Mutations in a nanobody against a PC4 C-terminal domain-containing protein

The target is a transcriptional coactivator p15 (PC4) C-terminal domain-containing protein from Actinomycetota.

Target sequence: MSTDAPGLPAAGFDRPLLEHEVRRDGRVIATLRAHYTETGVTVESRVFPVTENGGTTALNRPFAFSTIDHARRFVDEALVAFEYLNCTVA

Starting nanobody, numbered straight along the chain: EVQLVESGGGVVQPGGSLRLSCVASRITVKLEIMAWYRQTPGNQRDWLATILSDGDTYYADSVKGRFTVSRDNAKNTVYLQMNSLRPEDTALYYCRDYRGKYWGQGTLVTVSS

Predicted complex (target, then binder):
């Protein structure tokens, strides 16, 4: 709802609606970023495998939602899952 | 701007109970994902419990069955009910708003024999 975000910046193109960084043992293992699209909200997940120095490329997974509330719920549950995995959520 | 103020800490005997409060301003706790952590000197903050905007709750294994997170939307307040307290529960307790990434200043709980 547009009324509950009066400070929502015009920088929606530059700044995500939601942004979180997930670390384990000081190492970034995932990021989550949400932004508006023409049809709704996309959550971009980026997962970094345990070994970066020649093991694997980062995995990008977009998840599309019709509303920001559904996108927020998806992100919220992901963050709790990372807490159970003893990750640091920022 | 946004403020989270924890309270309810104090000194209690092992086996005792305390209820911590986290009063929020300039955010609506009903709409947020709120969590409790604790920290001892020299250590990282440990996650304890999370309450989602729809009321679903989740707990770290170390406190499951002893601690309960809840909220009172009319008072814009999140609670942590702590039962069966043990000396190892002695810590500085923080509430957090995940989406806004806001933390309170903490409230001290001491469980002493």
């Amino acid at each position: 709802m547009s009324t509950d975000a009066p400070g929502l910046p015009a920088a929606g193109f530059d700044r995500p609606l939601l942004e979180h960084e997930v670390r384990r043992d000081g190492r970034v293992i995932a990021t989550l970023r949400a932004h508006y699209t023409e049809t709704g909200v996309t959550v971009e997940s980026r997962v970094f495998p345990v070994t970066e120095n020649g093991g694997t490329t980062a995995l990008n997974r977009p998840f599309a939602f019709s509303t920001i509330d559904h996108a927020r719920r998806f992100v919220d549950e992901a963050l709790v899952a990372f807490e159970y995995l003893n990750c640091t959520v920022a | 701007e946004v403020q989270l103020v924890e309270s309810g800490g104090g000194v209690v005997q092992p086996g005792g109970s305390l209820r911590l409060s986290c009063v929020a301003s300039r955010i609506t706790v009903k709409l947020e994902i709120m969590a409790w952590y604790r920290q001892t000197p020299g250590n990282q903050r440990d996650w304890l419990a999370t309450i989602l905007s729809d009321g679903d709750t989740y707990y770290a294994d170390s406190v499951k069955g002893r601690f309960t997170v809840s909220r009172d939307n009319a008072k814009n307040t999140v609670y942590l009910q702590m039962n069966s307290l043990r000396p190892e529960d002695t810590a500085l307790y923080y509430c957090r708003d995940y989406r806004g990434k806001y933390w309170g200043q903490g409230t001290l709980v001491t469980v002493s024999s």

Every structure and every effect on binding described here is predicted by computation, not measured.

1. What does L52Y do in the nanobody's CDR2? The mutant is predicted to bind far worse than the parent, which at this point is the starting design. Leucine lies against the target's helical residue R73, whereas with tyrosine the model finds no reliable placement for the nanobody. The aromatic ring may fit poorly where leucine sits, and the parent stays.

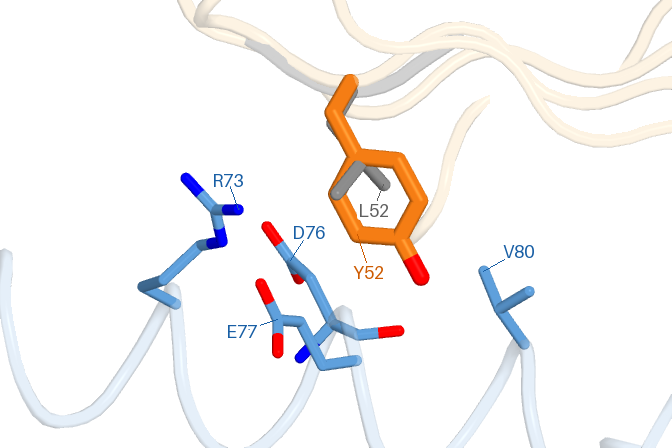
L52Y is overlaid on the parent's pose near target R73, D76, E77 and V80, with the old side chain gray, the new one orange and the target's residues blue. Only one of the repeated predictions is pictured each time, with dashes for its possible hydrogen bonds; the description keeps to bonds found in a majority of the models.

2. How does Y98L fare in CDR3? It is about level with the parent by the score. Tyrosine touches target L79 and E83 and hydrogen-bonds to E83, while leucine keeps only the contact with L79. That hydrogen bond therefore seems dispensable, at least when a hydrophobic side chain still reaches L79. With nothing gained, Y98 is retained.

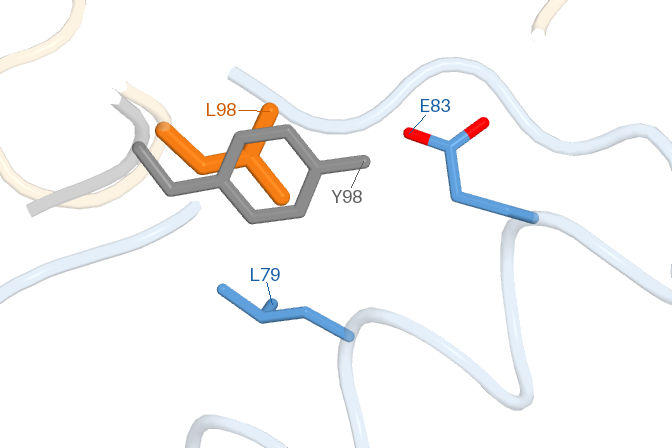
Y98L is shown beside target L79 and E83.

3. What happens when both positions change, in L52T/Y98V? The calculation strongly disfavors the pair and yields no dependable complex. Threonine and valine are short, β-branched residues, which may fail to reach target R73 and L79 as the parent's L52 and Y98 do. Either mutation could be responsible, and neither is kept.

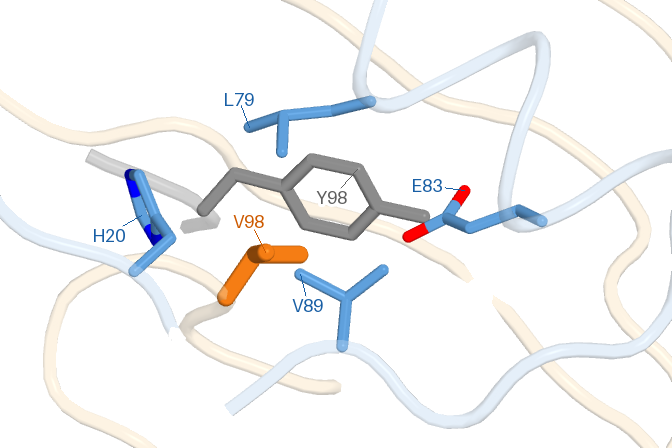
Y98V is shown with target H20, L79, E83 and V89.

4. What is the effect of R96I, at the base of CDR3? This mutant underperforms badly in silico. The parent's arginine hydrogen-bonds to the backbone of V89, in a strand of the target, while the mutant cannot be positioned with any confidence. Isoleucine has neither a side-chain donor nor a positive charge, so the inference is that this site needs a long, polar group.

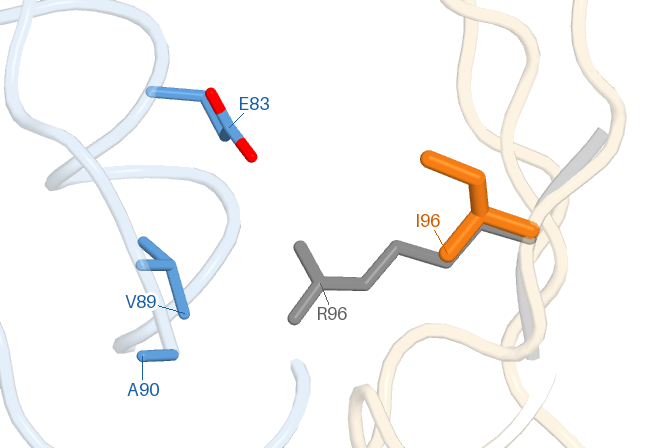
R96I is overlaid on the parent's pose near target E83, V89 and A90.

5. And R99K, further along the same loop? The mutant is much less likely to bind, by the model, and has no settled pose. R99 forms a salt bridge with target D76 and lies against target R72 despite their like charges. Lysine preserves the charge, so charge alone seems insufficient. Arginine's flat guanidinium group can stack on another arginine while offering hydrogen bonds to a carboxylate, which may be what matters here.

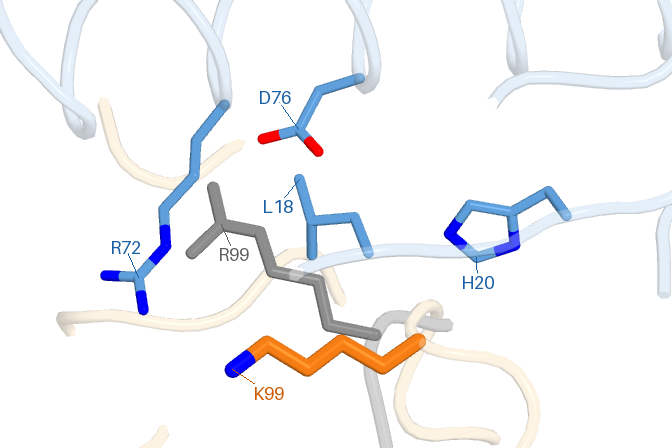
R99K is overlaid on the parent's pose near target L18, H20, R72 and D76.

6. What comes of I33L/Y58W, which spans CDR1 and CDR2? It is far inferior by the score. In the parent, I33 meets target D76, and Y58 covers target V80 and Y84 on the same helix. The mutant gives no trustworthy arrangement to compare. Altered branching at 33 or a larger ring at 58 could spoil the fit, but the two cannot be separated.

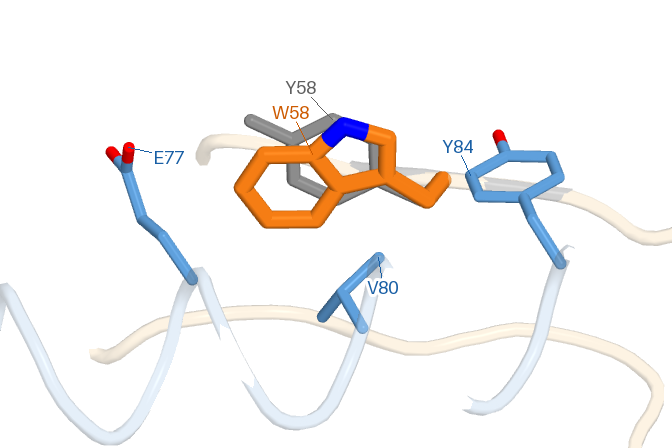
Y58W is overlaid on the parent's pose near target E77, V80 and Y84.

7. How does Y59V/Y98R compare with the parent? It is predicted to bind much worse, with no clear binding mode. Y59 in CDR2 reaches target Y84 through a backbone hydrogen bond, which valine could in principle keep. Arginine at 98 might pair with target E83, but it also brings a charge next to the hydrophobic L79. That is one possible cost, though neither mutation is tested alone.

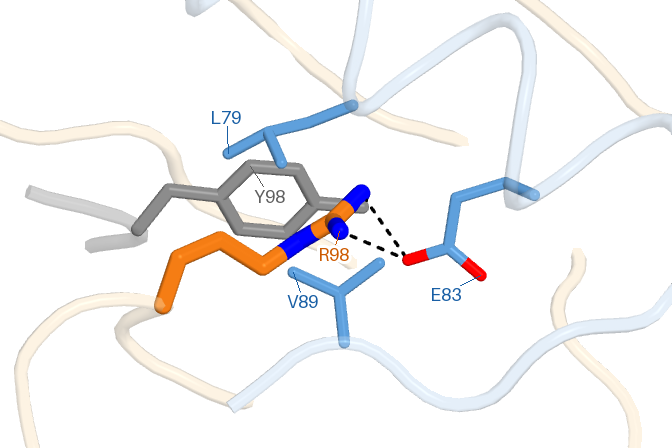
Y98R is shown with target L79, E83 and V89.

8. What if the combination is Y59R/Y98R instead? This too is heavily disfavored by the calculation. The parent's contacts from Y59 to target Y84 and from Y98 to target L79 and E83 give way to an uncertain pose. Y98R is common to this mutant and the previous one, which makes it a suspect, but both replacements at 59 could also be harmful. The starting design remains the parent.

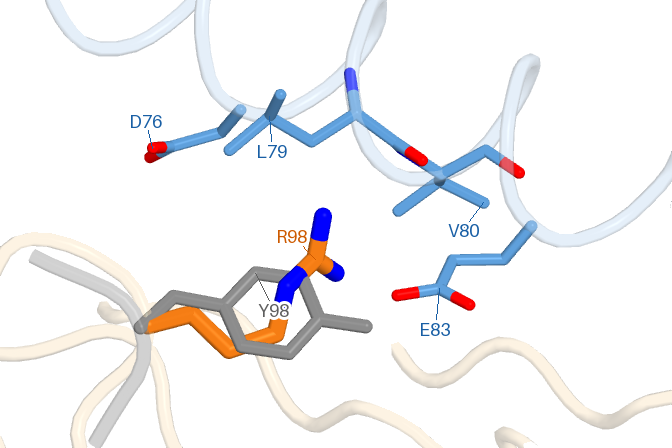
Y98R is shown with target D76, L79, V80 and E83.

9. Where does L52P/R99I leave the design? It is far less likely to bind, by the model, which cannot place it convincingly. Proline replaces the leucine that rests on target R73 and restricts the CDR2 backbone, while isoleucine cannot form the salt bridge that R99 makes with target D76. Each position has already proved sensitive alone, so either change might suffice.

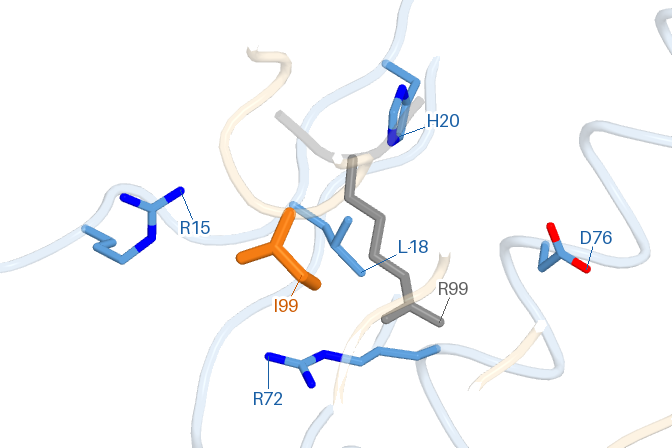
R99I is shown among target R15, L18, H20, R72 and D76.

10. What does Y58H do in CDR2? It underperforms the parent by a wide margin in silico. Tyrosine lays its ring over target V80 and Y84, whereas the histidine mutant has no well-defined position on the target. A smaller, more polar ring probably suits this hydrophobic patch less well, so being aromatic does not appear to be enough.

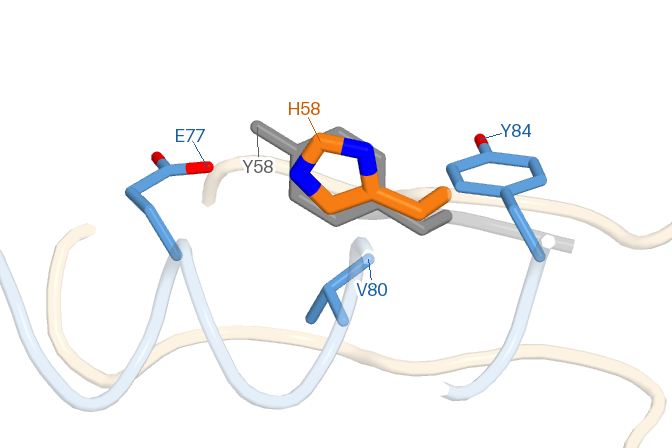
Y58H is shown beside target E77, V80 and Y84.

11. How does the model respond to R99S? The mutant is predicted to bind far worse, and no credible complex emerges. Serine is too short to take over arginine's contact with target R72 and has no charge to offer target D76. It does remove the like-charge pairing with R72, but any relief seems outweighed by what is lost.

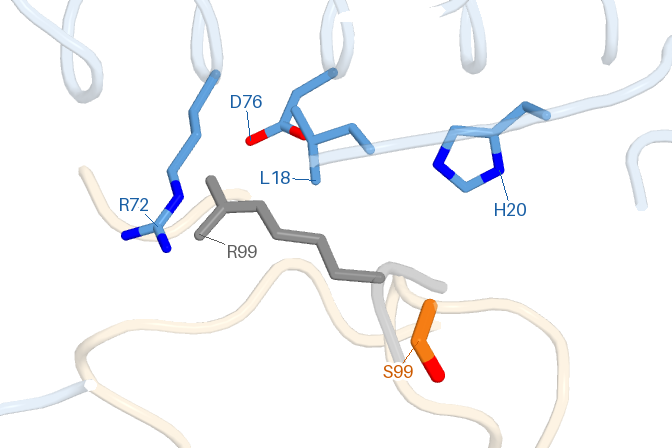
R99S is overlaid on the parent's pose near target L18, H20, R72 and D76.

12. What follows from Y59T/R96K? The mutant is favored by the calculation and becomes the new parent. T59 keeps the backbone hydrogen bond to target Y84, and K96 bonds to the backbone of target V89 as arginine did. Lysine, unlike isoleucine, is still a long, positively charged donor, which may be why it is accepted. The unchanged contacts do not explain the gain, and neither mutation can be credited alone.

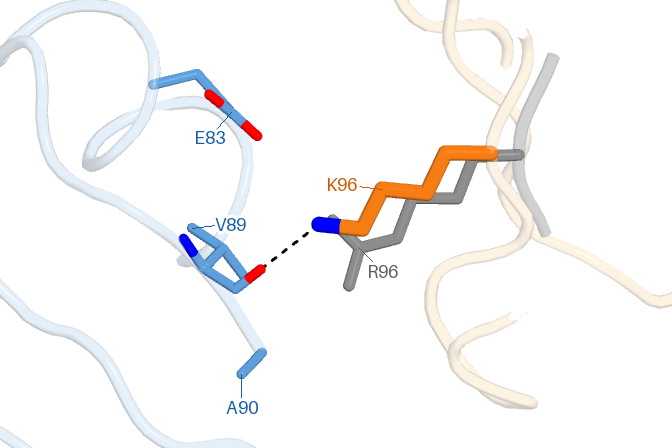
R96K is shown with target E83, V89 and A90.

13. What does S53I/D54S do to the new parent? The result is greatly inferior by the score, and its pose is unreliable. S53 has no lasting contact with the target, but D54 forms a salt bridge with target R73 that serine cannot make. Losing that charge is a plausible cause, although a bulky isoleucine at 53 could also disturb the CDR2 turn. Both are discarded.

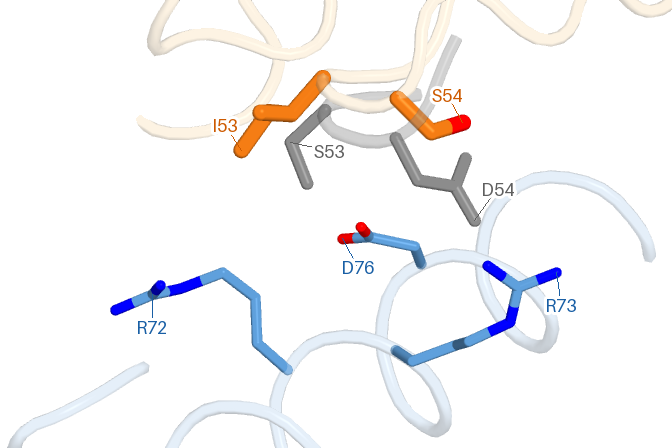
S53I and D54S are shown near target R72, R73 and D76.

14. What does L52Y do now that T59 and K96 are present? It is again strongly disfavored by the calculation. Leucine still rests on target R73 in the parent, and tyrosine still leaves the complex unresolved. Seeing this in both backgrounds suggests that the problem is local to position 52.

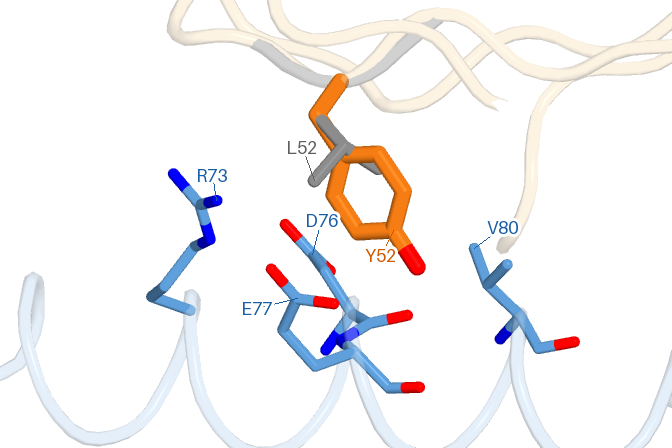
L52Y is overlaid on the parent's pose near target R73, D76, E77 and V80.

15. How does R99Y/K101Q fare in CDR3? It is much less likely to bind, by the model, and finds no firm placement. In this parent, R99 touches target L18 and R72 and pairs with D76, while K101 hydrogen-bonds to the backbone of target E19 and lies against A90. The mutant removes both positive charges. Given the earlier results at 99, losing arginine could be enough, so the effect of K101Q remains unknown.

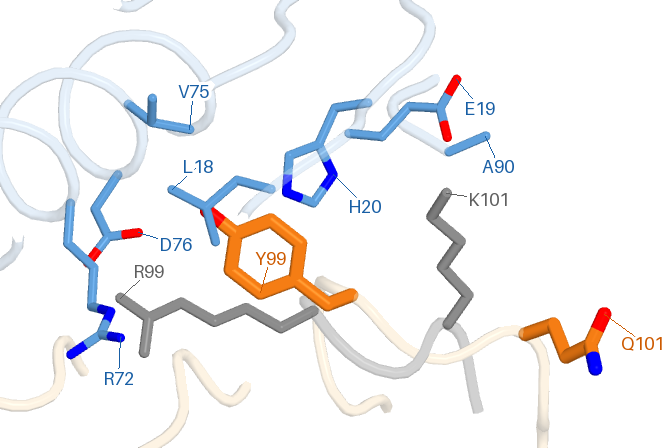
R99Y and K101Q are overlaid on the parent's pose near target L18, E19, H20, R72, D76 and A90.

16. And L52V, with an aliphatic side chain in CDR2? It underperforms severely in silico, without a pose that can be trusted. Valine is hydrophobic like leucine, but it is shorter and may not reach target R73. Since the larger tyrosine also fares poorly, the site seems to select for leucine's particular length and shape.

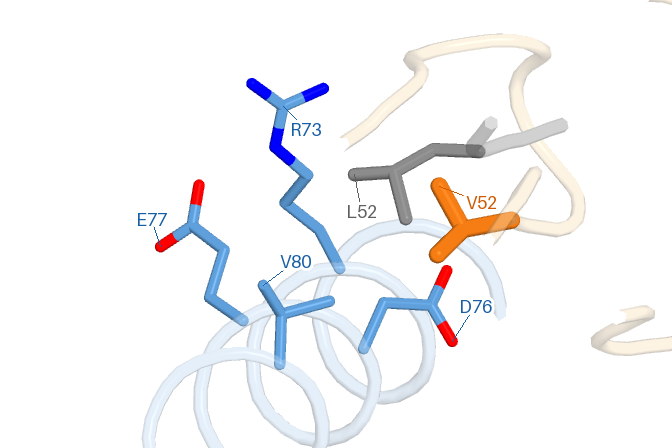
L52V is shown with target R73, D76, E77 and V80.

17. What does D54E do in the CDR2 turn? The mutant is predicted to bind better and replaces the parent. Glutamate keeps aspartate's salt bridge with target R73 and now also lies against that residue. The extra methylene probably allows the closer fit, apparently outweighing a new approach to the like charge of target D76.

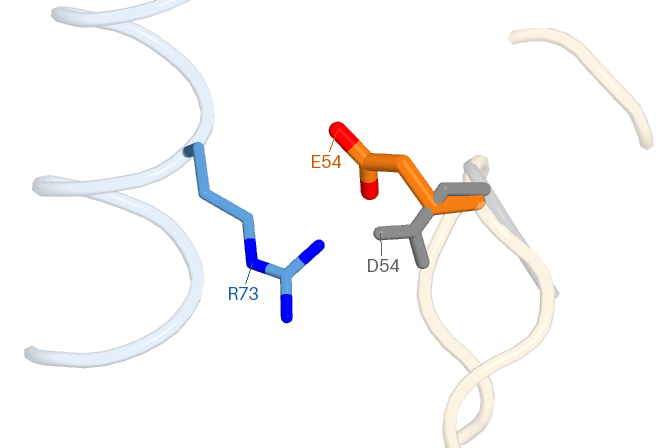
D54E is shown beside target R73.

The best design overall carries D54E/Y59T/R96K. It is far superior to the starting nanobody by the score, although its predicted interface is only moderately confident.

Final nanobody: EVQLVESGGGVVQPGGSLRLSCVASRITVKLEIMAWYRQTPGNQRDWLATILSEGDTYTADSVKGRFTVSRDNAKNTVYLQMNSLRPEDTALYYCKDYRGKYWGQGTLVTVSS

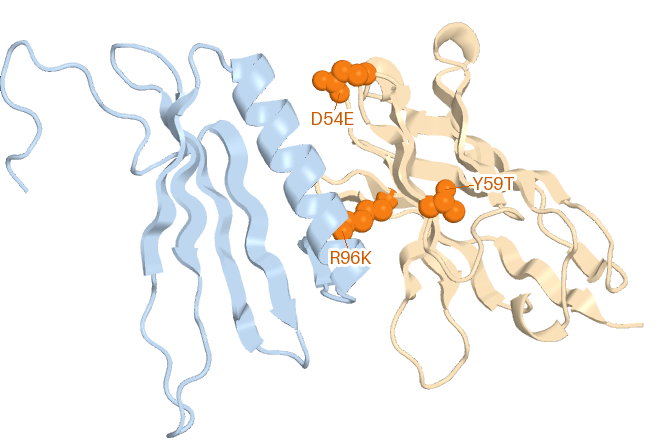
The final complex is shown with the target pale blue, the nanobody pale orange and the side chains that differ from the start as orange spheres.

What, then, does this target want from a binder? The predictions favor matching both charge and shape along its helix. Target R73 is best met by leucine at nanobody position 52 and an acid at 54, preferably glutamate, with D56 adding a further salt bridge. Target R72 and D76 call for arginine at 99, with I33 alongside D76. The hydrophobic patch of target V80 and Y84 favors tyrosine at 58, and target L79 accepts tyrosine or leucine at 98. The nanobody's Y37, W47 and T50 also contact this helix, but their importance is untested.

At the target's strands, the predictions favor a long, positive donor at 96 for the backbone of V89, while K101 reaches E19 and A90. Lysine at 96 and threonine at 59 are supported only as a pair. The clearest changes to avoid are tyrosine or valine at 52, histidine at 58, isoleucine at 96, and lysine or serine at 99. Removing the acid at 54 and placing arginine at 98 also look risky, though both are seen only alongside other mutations.